User: The target is the protein with UniProt accession Q56419.

Target sequence: MEGRTLEEVQEEVFKRHGVLVPKKELEDLAKALEEAGLLLTEKVEARLKEEEEKLKRERPMRLAGLSYPEGEREARAFLEAFRASYPGEGEEARVLLMPHLEPSRVPEVYGAALAALEKTPPPERIYLVGVAHRPLKEKAAALPVPFQTPFGPALPDLPALQALDALLPFELFNTPLAFREEHSLELPLFFLKGRFPEARVLPLLVARRSPELGEALKVVLRDFPGLLVLAVDLSHVGPRFGDTPLTRTLAEEARRRDLGFLERLAEGEPEAALAFLGANPTRIDGVEVVASLLPLLRERKGKVLAHRLDLEAPTLSAVGAGTLVL

Starting minibinder: SMEEKIRELAEKLAKLAQELAELAAQGEDPEELEKKMEEFIRVVLELYELTKEKNNPEAEYWLEQTIELVWEFLDAFREGNVEDAVEELMYIAEAAEWLAEALS

Structure prediction before any mutation:
């Protein structure tokens, strides 16, 4: 490939994949980096260091006024509107699978989660397990600080977090910056804190399959009982996710794969759920979380309360979201 | 092997991302910066083509993360947000290193 022009590379990709990065945009980026670049690495590093120090004390709201209301009164009304968007009844959850997709795009799926929480006795603590969207230094991480919400701070369960850290072959508190903008914790937490204002939280991220995490959590849950929440989205299809443009057939297949996966989890067969995905390949956000937590999911039967495949029309892409109680 | 090819490309991508961030910080050689951008995009495009290979779940995860980060980088670039673009390059380098490690 040495000696090929940028234009030639772009044209080859356009011919193969229908995805094009215009040469002008690449040239404009190079110019912008040159014009600002003298200080950028040092400035970015200084900003990240400052943010990291802040995150050692608390995790502020990042999505207030964007994904949910900033004020407590408005936030309460928001929760009630979401609950109303799901006309069904929930069931008590010992394990709740819920999405982290933008709430306004899948309101009835979040409403189903609220319905499940209505049937669930207030837990002493919530094990909130999300998906890392930034690299972690280890397979999983936690951030043992208050997470701010419109309903007040969600306080960390420090004894449970320390017990978990002690059982892992790696340091659990390893990547504070990965939590800075992590919506897979913030969005579900809004709903959880709104319903369980007294519960403490273990905010956990999974980047890669960690069987050690699941085994350790099984032990910690015996001493520190609580609600386990898997904050995961389902199928990711289309060009935004490195796939072909969404068609009606691909959407139907994605929905079938999402439901097949959830139904096998609801039967208490998480290994079968993972094997089903292997035979029906698609990108599912929650695979690494489920694969890490197998000891906590085996033989737990439950029910799928809701599912939606949310179409992103501008990108010809879609994301699946579901609510499952075990 | 396909895994060896992906590993080599991931290592190359991580190095290119770091070099782009350093060249941007220096601000002295626009022709070298443009050449590195072309090479970076070629490697990204080759890795994008390989997203259909599902032979190693850990490597597939980091490949998917790398692709998503590249789109975030391009979005930042299109918005003219150079600081965010540099930050995304640093994350891309880290993700590509994890991809290469998963294939070792």
């Amino acid at each position: 490939m040495e000696g090929r022009t940028l234009e030639e590379v772009q044209e080859e990709v356009f011919k193969r994949h229908g995805v094009l990065v215009p040469k002008k945009e690449l040239e404009d980026l190079a110019k912008a980096l040159e014009e600002a670049g003298l200080l950028l690495t040092e400035k970015v590093e200084a900003r990240l260091k400052e943010e990291e120090e802040k995150l050692k004390r608390e995790r502020p709201m990042r999505l207030a006024g964007l994904s949910y209301p900033e004020g407590e009164r408005e936030a309460r009304a928001f929760l009630e509107a979401f609950r109303a968007s799901y006309p069904g009844e929930g069931e008590e959850a010992r394990v709740l699978l819920m999405p982290h997709l933008e709430p306004s795009r899948v309101p009835e799926v979040y409403g189903a989660a609220l319905a499940a929480l209505e049937k669930t006795p207030p837990p002493e603590r919530i094990y909130l397990v999300g998906v890392a969207h930034r690299p972690l230094k280890e397979k999983a991480a936690a951030l043992p600080v208050p997470f701010q919400t419109p309903f007040g701070p969600a306080l960390p369960d420090l004894p449970a977090l320390q017990a978990l850290d002690a059982l892992l072959p790696f340091e659990l508190f390893n990547t504070p910056l990965a939590f800075r903008e992590e919506h897979s914790l913030e969005l579900p937490l809004f709903f959880l804190k709104g319903r369980f204002p007294e519960a403490r939280v273990l905010p956990l991220l999974v980047a890669r399959r960690s069987p050690e995490l699941g085994e350790a959590l099984k032990v910690v849950l015996r001493d520190f009982p609580g609600l386990l929440v898997l904050a995961v989205d389902l199928s990711h299809v289309g060009p935004r996710f490195g796939d072909t443009p969404l068609t009606r057939t691909l959407a139907e297949e994605a929905r079938r794969r999402d439901l097949g996966f959830l139904e096998r989890l609801a039967e208490g067969e998480p290994e079968a759920a993972l094997a089903f995905l292997g035979a029906n390949p698609t990108r599912i956000d929650g695979v690494e979380v489920v694969a890490s937590l197998l000891p906590l999911l085996r033989e737990r039967k439950g029910k799928v309360l809701a599912h939606r495949l949310d179409l992103e029309a501008p990108t010809l892409s879609a994301v699946g979201a579901g609510t499952l109680v075990l | 092997s396909m895994e060896e090819k992906i590993r080599e490309l991931a290592e190359k991508l991580a190095k290119l991302a770091q070099e782009l961030a350093e060249l941007a910080a220096q601000g002295e050689d626009p022709e070298e910066l443009e050449k590195k951008m072309e090479e970076f995009i070629r490697v990204v495009l080759e890795l994008y083509e390989l997203t259909k290979e599902k032979n190693n779940p850990e490597a597939e995860y980091w490949l998917e993360q790398t692709i998503e980060l590249v789109w975030e980088f391009l979005d930042a670039f299109r918005e003219g947000n150079v600081e965010d673009a540099v930050e995304e390059l640093m994350y891309i380098a880290e993700a590509a290193e994890w991809l290469a490690e998963a294939l070792s």

Model: All structures and binding effects here are computed, and would need experiments to confirm them.

User: In what direction, if any, do the binder mutations K54M, Q65M, E88L and W98M move predicted binding?

Model: Sharply upward, and this mutant becomes the baseline. The starting design has no reliable placement on the target, so there are no old contacts to compare. Now M65, in binder helix 3, lies against target loop residues H133, R134 and P135, a surface that plausibly suits a flexible, nonpolar side chain. Binder L88 only grazes target R134, while M54 and M98 make no lasting contact. The gain cannot be assigned to any one mutation.

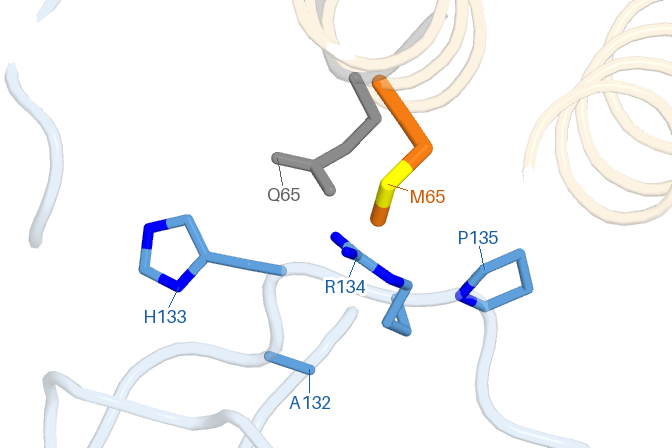
Q65M beside target A132, H133, R134 and P135, with the old side chain gray, the new one orange and target residues blue. Each close-up shows one of several predicted models, with close polar atoms joined by dashes; some don't hold up in repeat predictions, and the text doesn't count them.

User: If Q26D goes into the binder, is the modelled complex more or less stable?

Model: About equally stable, so the baseline stays. Neither glutamine nor aspartate holds on to the target from this loop position, which may be why the added charge matters little.

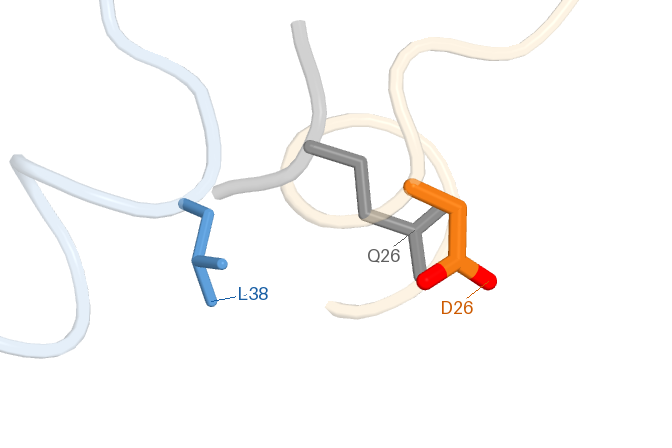
Q26D with target L38.

User: Is the F73I mutant predicted to be the better binder?

Model: No, it is predicted to be far worse, and F73 stays. In helix 3, the phenylalanine rests against target L29. Isoleucine loses that contact, and the binder sits differently on the target. The shorter, branched side chain probably cannot fill the space the ring occupies.

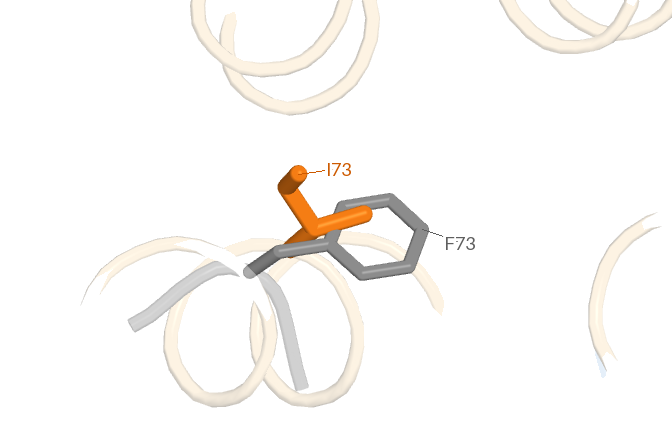
F73I, with the old binder laid onto the new pose and no target residue near enough to draw.

User: With A25G and L74M, is the binder expected to bind less or more avidly than the baseline?

Model: More avidly, and both are carried forward. In helix 3, L74 only brushes target V21, whereas M74 settles against target L29, perhaps through its longer reach. Binder loop position 25 skims target G37, L38 and T41 either way, with glycine also near L39. The methionine offers the clearer explanation, though the two are not separated here.

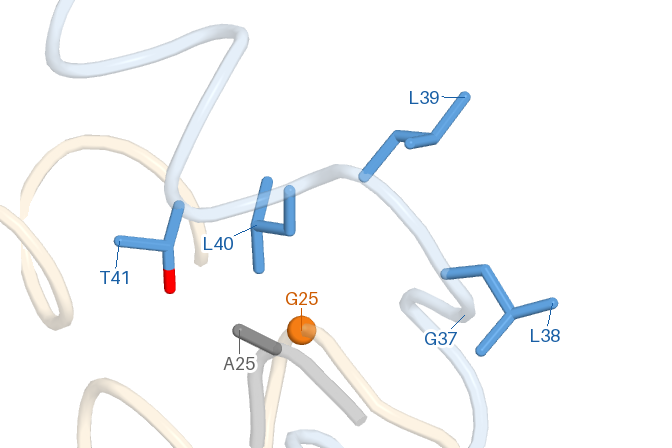
A25G beside target residues G37 through T41.

User: Do Q26D and K52R make the binder stick better in the predictions?

Model: No, predicted binding stays roughly where it is, and neither is kept. Binder loop residue K52 forms a salt bridge with target D243, while R52 finds no regular partner in this mutant. Position 26 merely trades a glancing contact with target L38 for one with G37. The bridge appears dispensable.

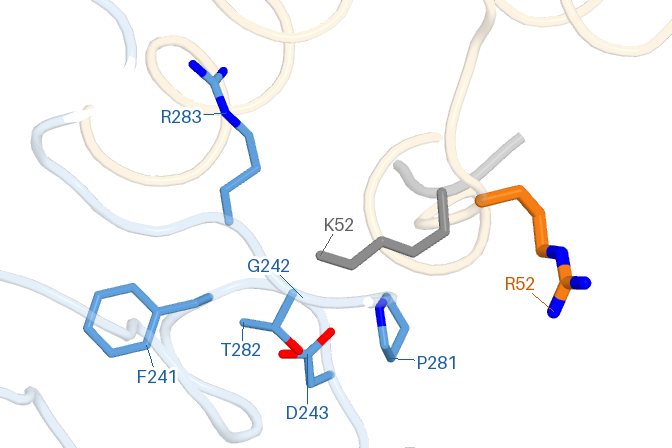
K52R near target F241, G242, D243 and R283.

User: E22K would impair recognition of the target. True?

Model: Not true; predicted recognition holds steady, and the baseline is unchanged. E22, in helix 1, only just reaches target T41, and lysine has no persistent contact. The position seems too peripheral for a charge reversal to matter.

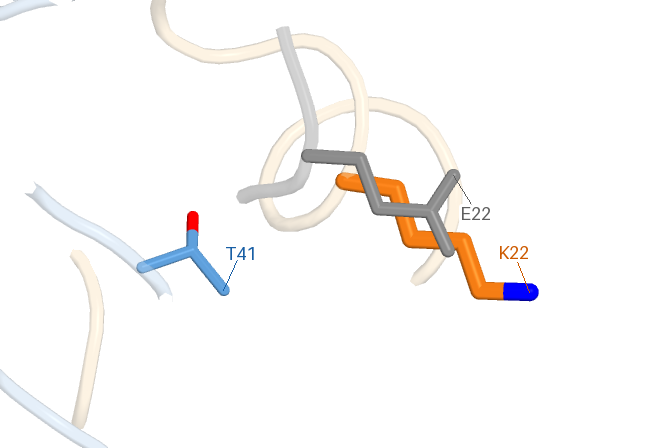
E22K with target T41.

User: Which way, if any, do L33I, M54K and E64Q move binding?

Model: Computed binding stays put, so none is adopted. In helix 2, binder L33 touches target A30, L33 and E34, and isoleucine keeps all but E34. In helix 3, E64Q exchanges a salt bridge with target R283 for hydrogen bonds to R283 and the target F241 backbone, possibly an even trade. Binder position 54 stays unengaged with either side chain.

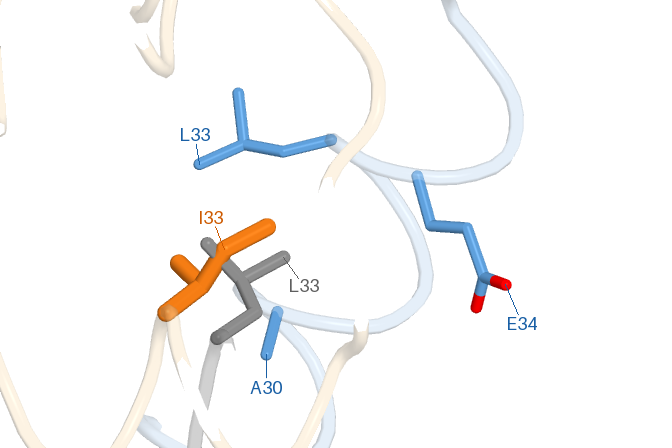
L33I near target A30, L33 and E34, with the old binder laid onto the new pose.

User: With E58D and E94W, would the complex be more or less stable?

Model: About equally stable in the prediction, so the baseline stands. Shortening E58 in helix 3 reduces its salt bridge with target R208 to a faint touch. In helix 4, E94 meets target P135, and tryptophan spreads further, onto L136 and K137. The wider contact may offset the lost bridge, or neither may matter much.

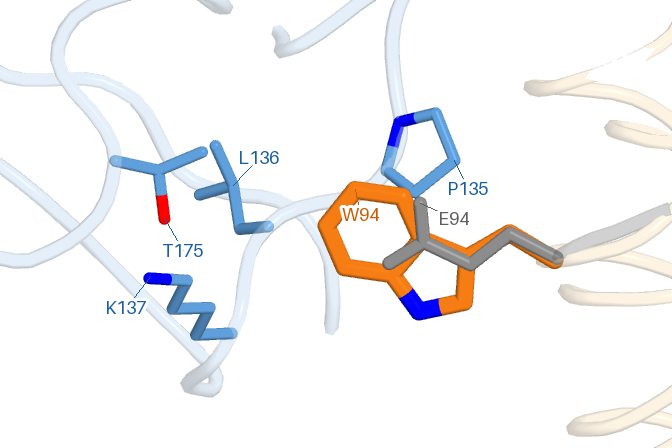
E94W beside target P135, L136, K137 and T175.

User: Is the mutant with G25A and E60D predicted to bind better?

Model: No, it is predicted to be comparable and is not kept. The restored alanine rests on target T41, which glycine only skims. Position 60, in helix 3, engages the target with neither acid. Since alanine returns at no evident cost, L74M looks the likelier source of the earlier gain.

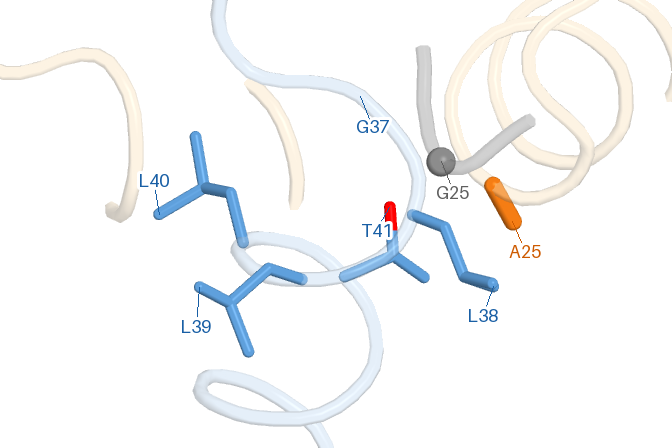
G25A beside target residues G37 through T41.

User: Does the mutant with K52R, E64Q and M98R bind less or more avidly than the baseline?

Model: Slightly more avidly, by prediction, and it becomes the baseline. This time binder R52 retains lysine's salt bridge with target D243 and also leans against target R283, despite their like charges. Binder Q64 gives up the R283 salt bridge and hydrogen-bonds to the target F241 backbone. In helix 4, where M98 has no partner, R98 bonds to the backbone of target L136, though near the positive R208. Binder W71 also gains a hydrogen bond to the target P239 backbone.

These backbone bonds may explain the small gain. K52R and E64Q each appear in earlier neutral mutants, which hints at M98R or the combination without isolating either.

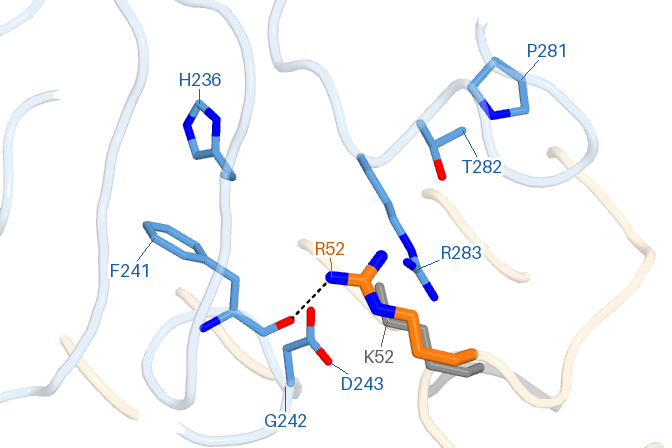
K52R among target H236, F241, D243 and R283.

User: Do E34K, T51D and N55D make the binder stick better?

Model: No, modelled binding is much the same, and none is carried forward. In helix 2, binder E34 touches target A30 and sits near the like-charged E27, with which lysine forms a salt bridge. Meanwhile, T51D removes a loop hydrogen bond to the target G242 backbone, and binder R52 loses its bridge to target D243. Loop position 55 stays unengaged. The gains and losses may cancel.

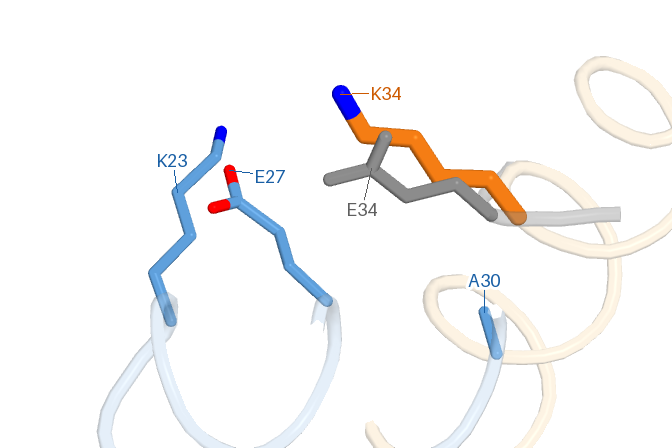
E34K near target K23, E27 and A30.

User: M37L would impair recognition. True?

Model: Not true; recognition is predicted to stay level, and M37 remains. From helix 2, methionine contacts target L29, while leucine also reaches target A30 and L33. Either nonpolar side chain seems adequate, and touching more residues brings no clear benefit.

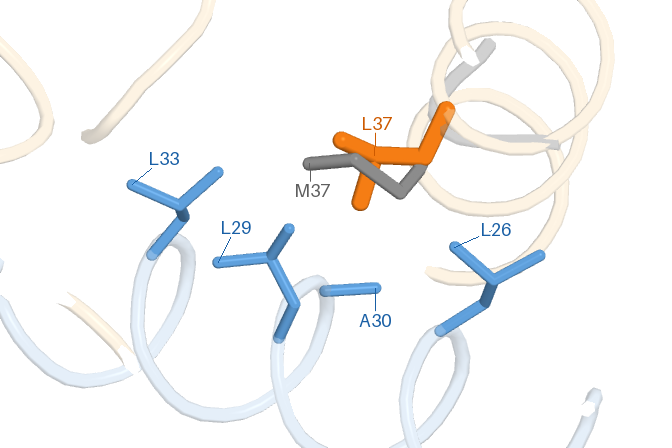
M37L beside target L26, L29, A30 and L33.

User: In what direction, if any, does M37L move binding when joined by T51D and S104D?

Model: In neither direction, according to the prediction, so the baseline holds. Leucine keeps methionine's contact with target L29 and adds A30. Binder D51 again lacks threonine's bond to target G242, and the binder's last residue stays free as serine or aspartate. Both T51D mutants hold level, suggesting that bond is not essential.

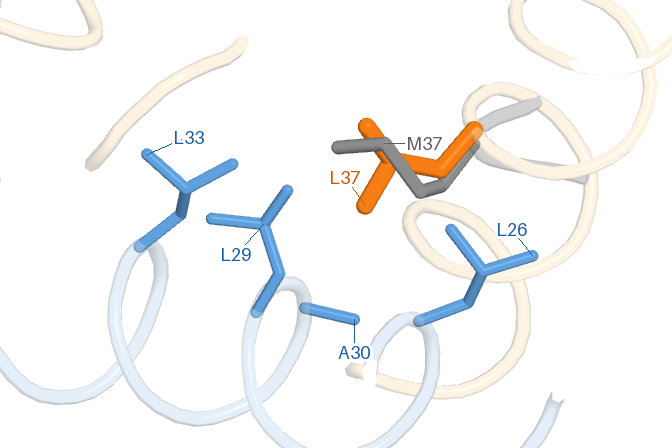
M37L with target L26, L29, A30 and L33.

User: Is the mutant with E31D, N55D and D84K predicted to be the better binder?

Model: No, it is predicted to be similar, and the baseline stays. In helix 4, D84 grazes target R47. Lysine forms a salt bridge with target E181 but also approaches the positive R134 and R180, so repulsion may offset attraction. Binder positions 31 and 55 have no consistent contact before or after.

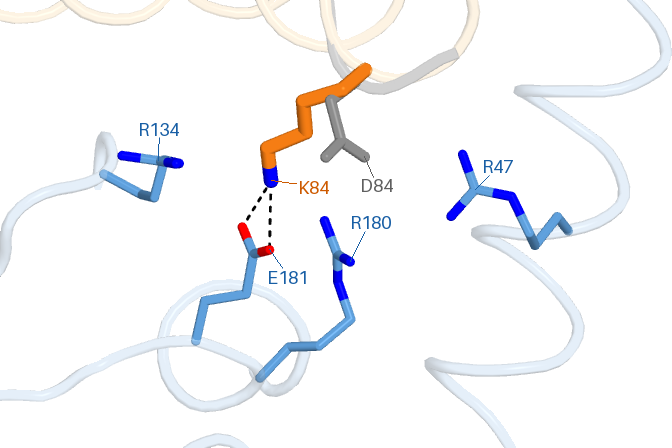
D84K among target R47, R134, R180 and E181.

User: Which design is best overall, and what does this target want from a binder?

Model: The best carries A25G, K52R, K54M, E64Q, Q65M, L74M, E88L and W98R. It is predicted to bind far better than the start, with a confidently modelled interface.

Final sequence: SMEEKIRELAEKLAKLAQELAELAGQGEDPEELEKKMEEFIRVVLELYELTREMNNPEAEYWLQMTIELVWEFMDAFREGNVEDAVELLMYIAEAAERLAEALS

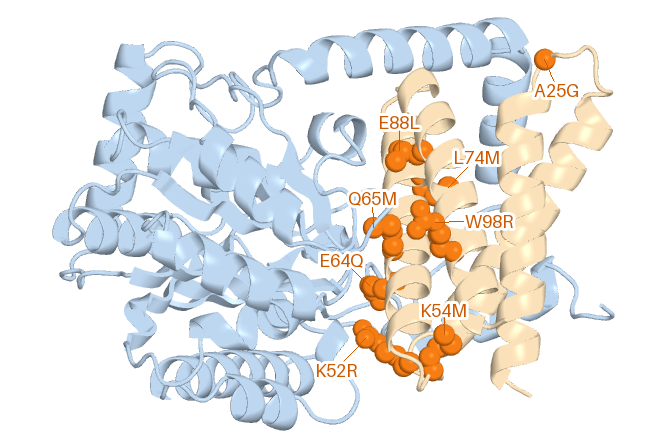
The final complex, with the target pale blue, the binder pale orange and side chains that differ from the start as orange spheres.

The predictions favor nonpolar side chains around target L29, supplied by binder M37, F73, M74 and F77. The evidence is strongest for the aromatic ring at 73. Methionine seems preferable to leucine at 74, while 37 accepts either. The favored designs also place binder M65 against target H133 through P135, although its effect is never isolated.

Binder Y48 and W71 meet the target loop around P239, and V86 and M90 cover target V44, but these roles rest on the modelled structure alone. Polar side chains that reach the target backbone, as binder Q64 and R98 do, may add a little.

The main thing to avoid is trading the ring at 73 for a smaller, branched side chain. The predictions also give little reason to alter charges at peripheral positions, or to chase a lone salt bridge where the target presents both charges close together.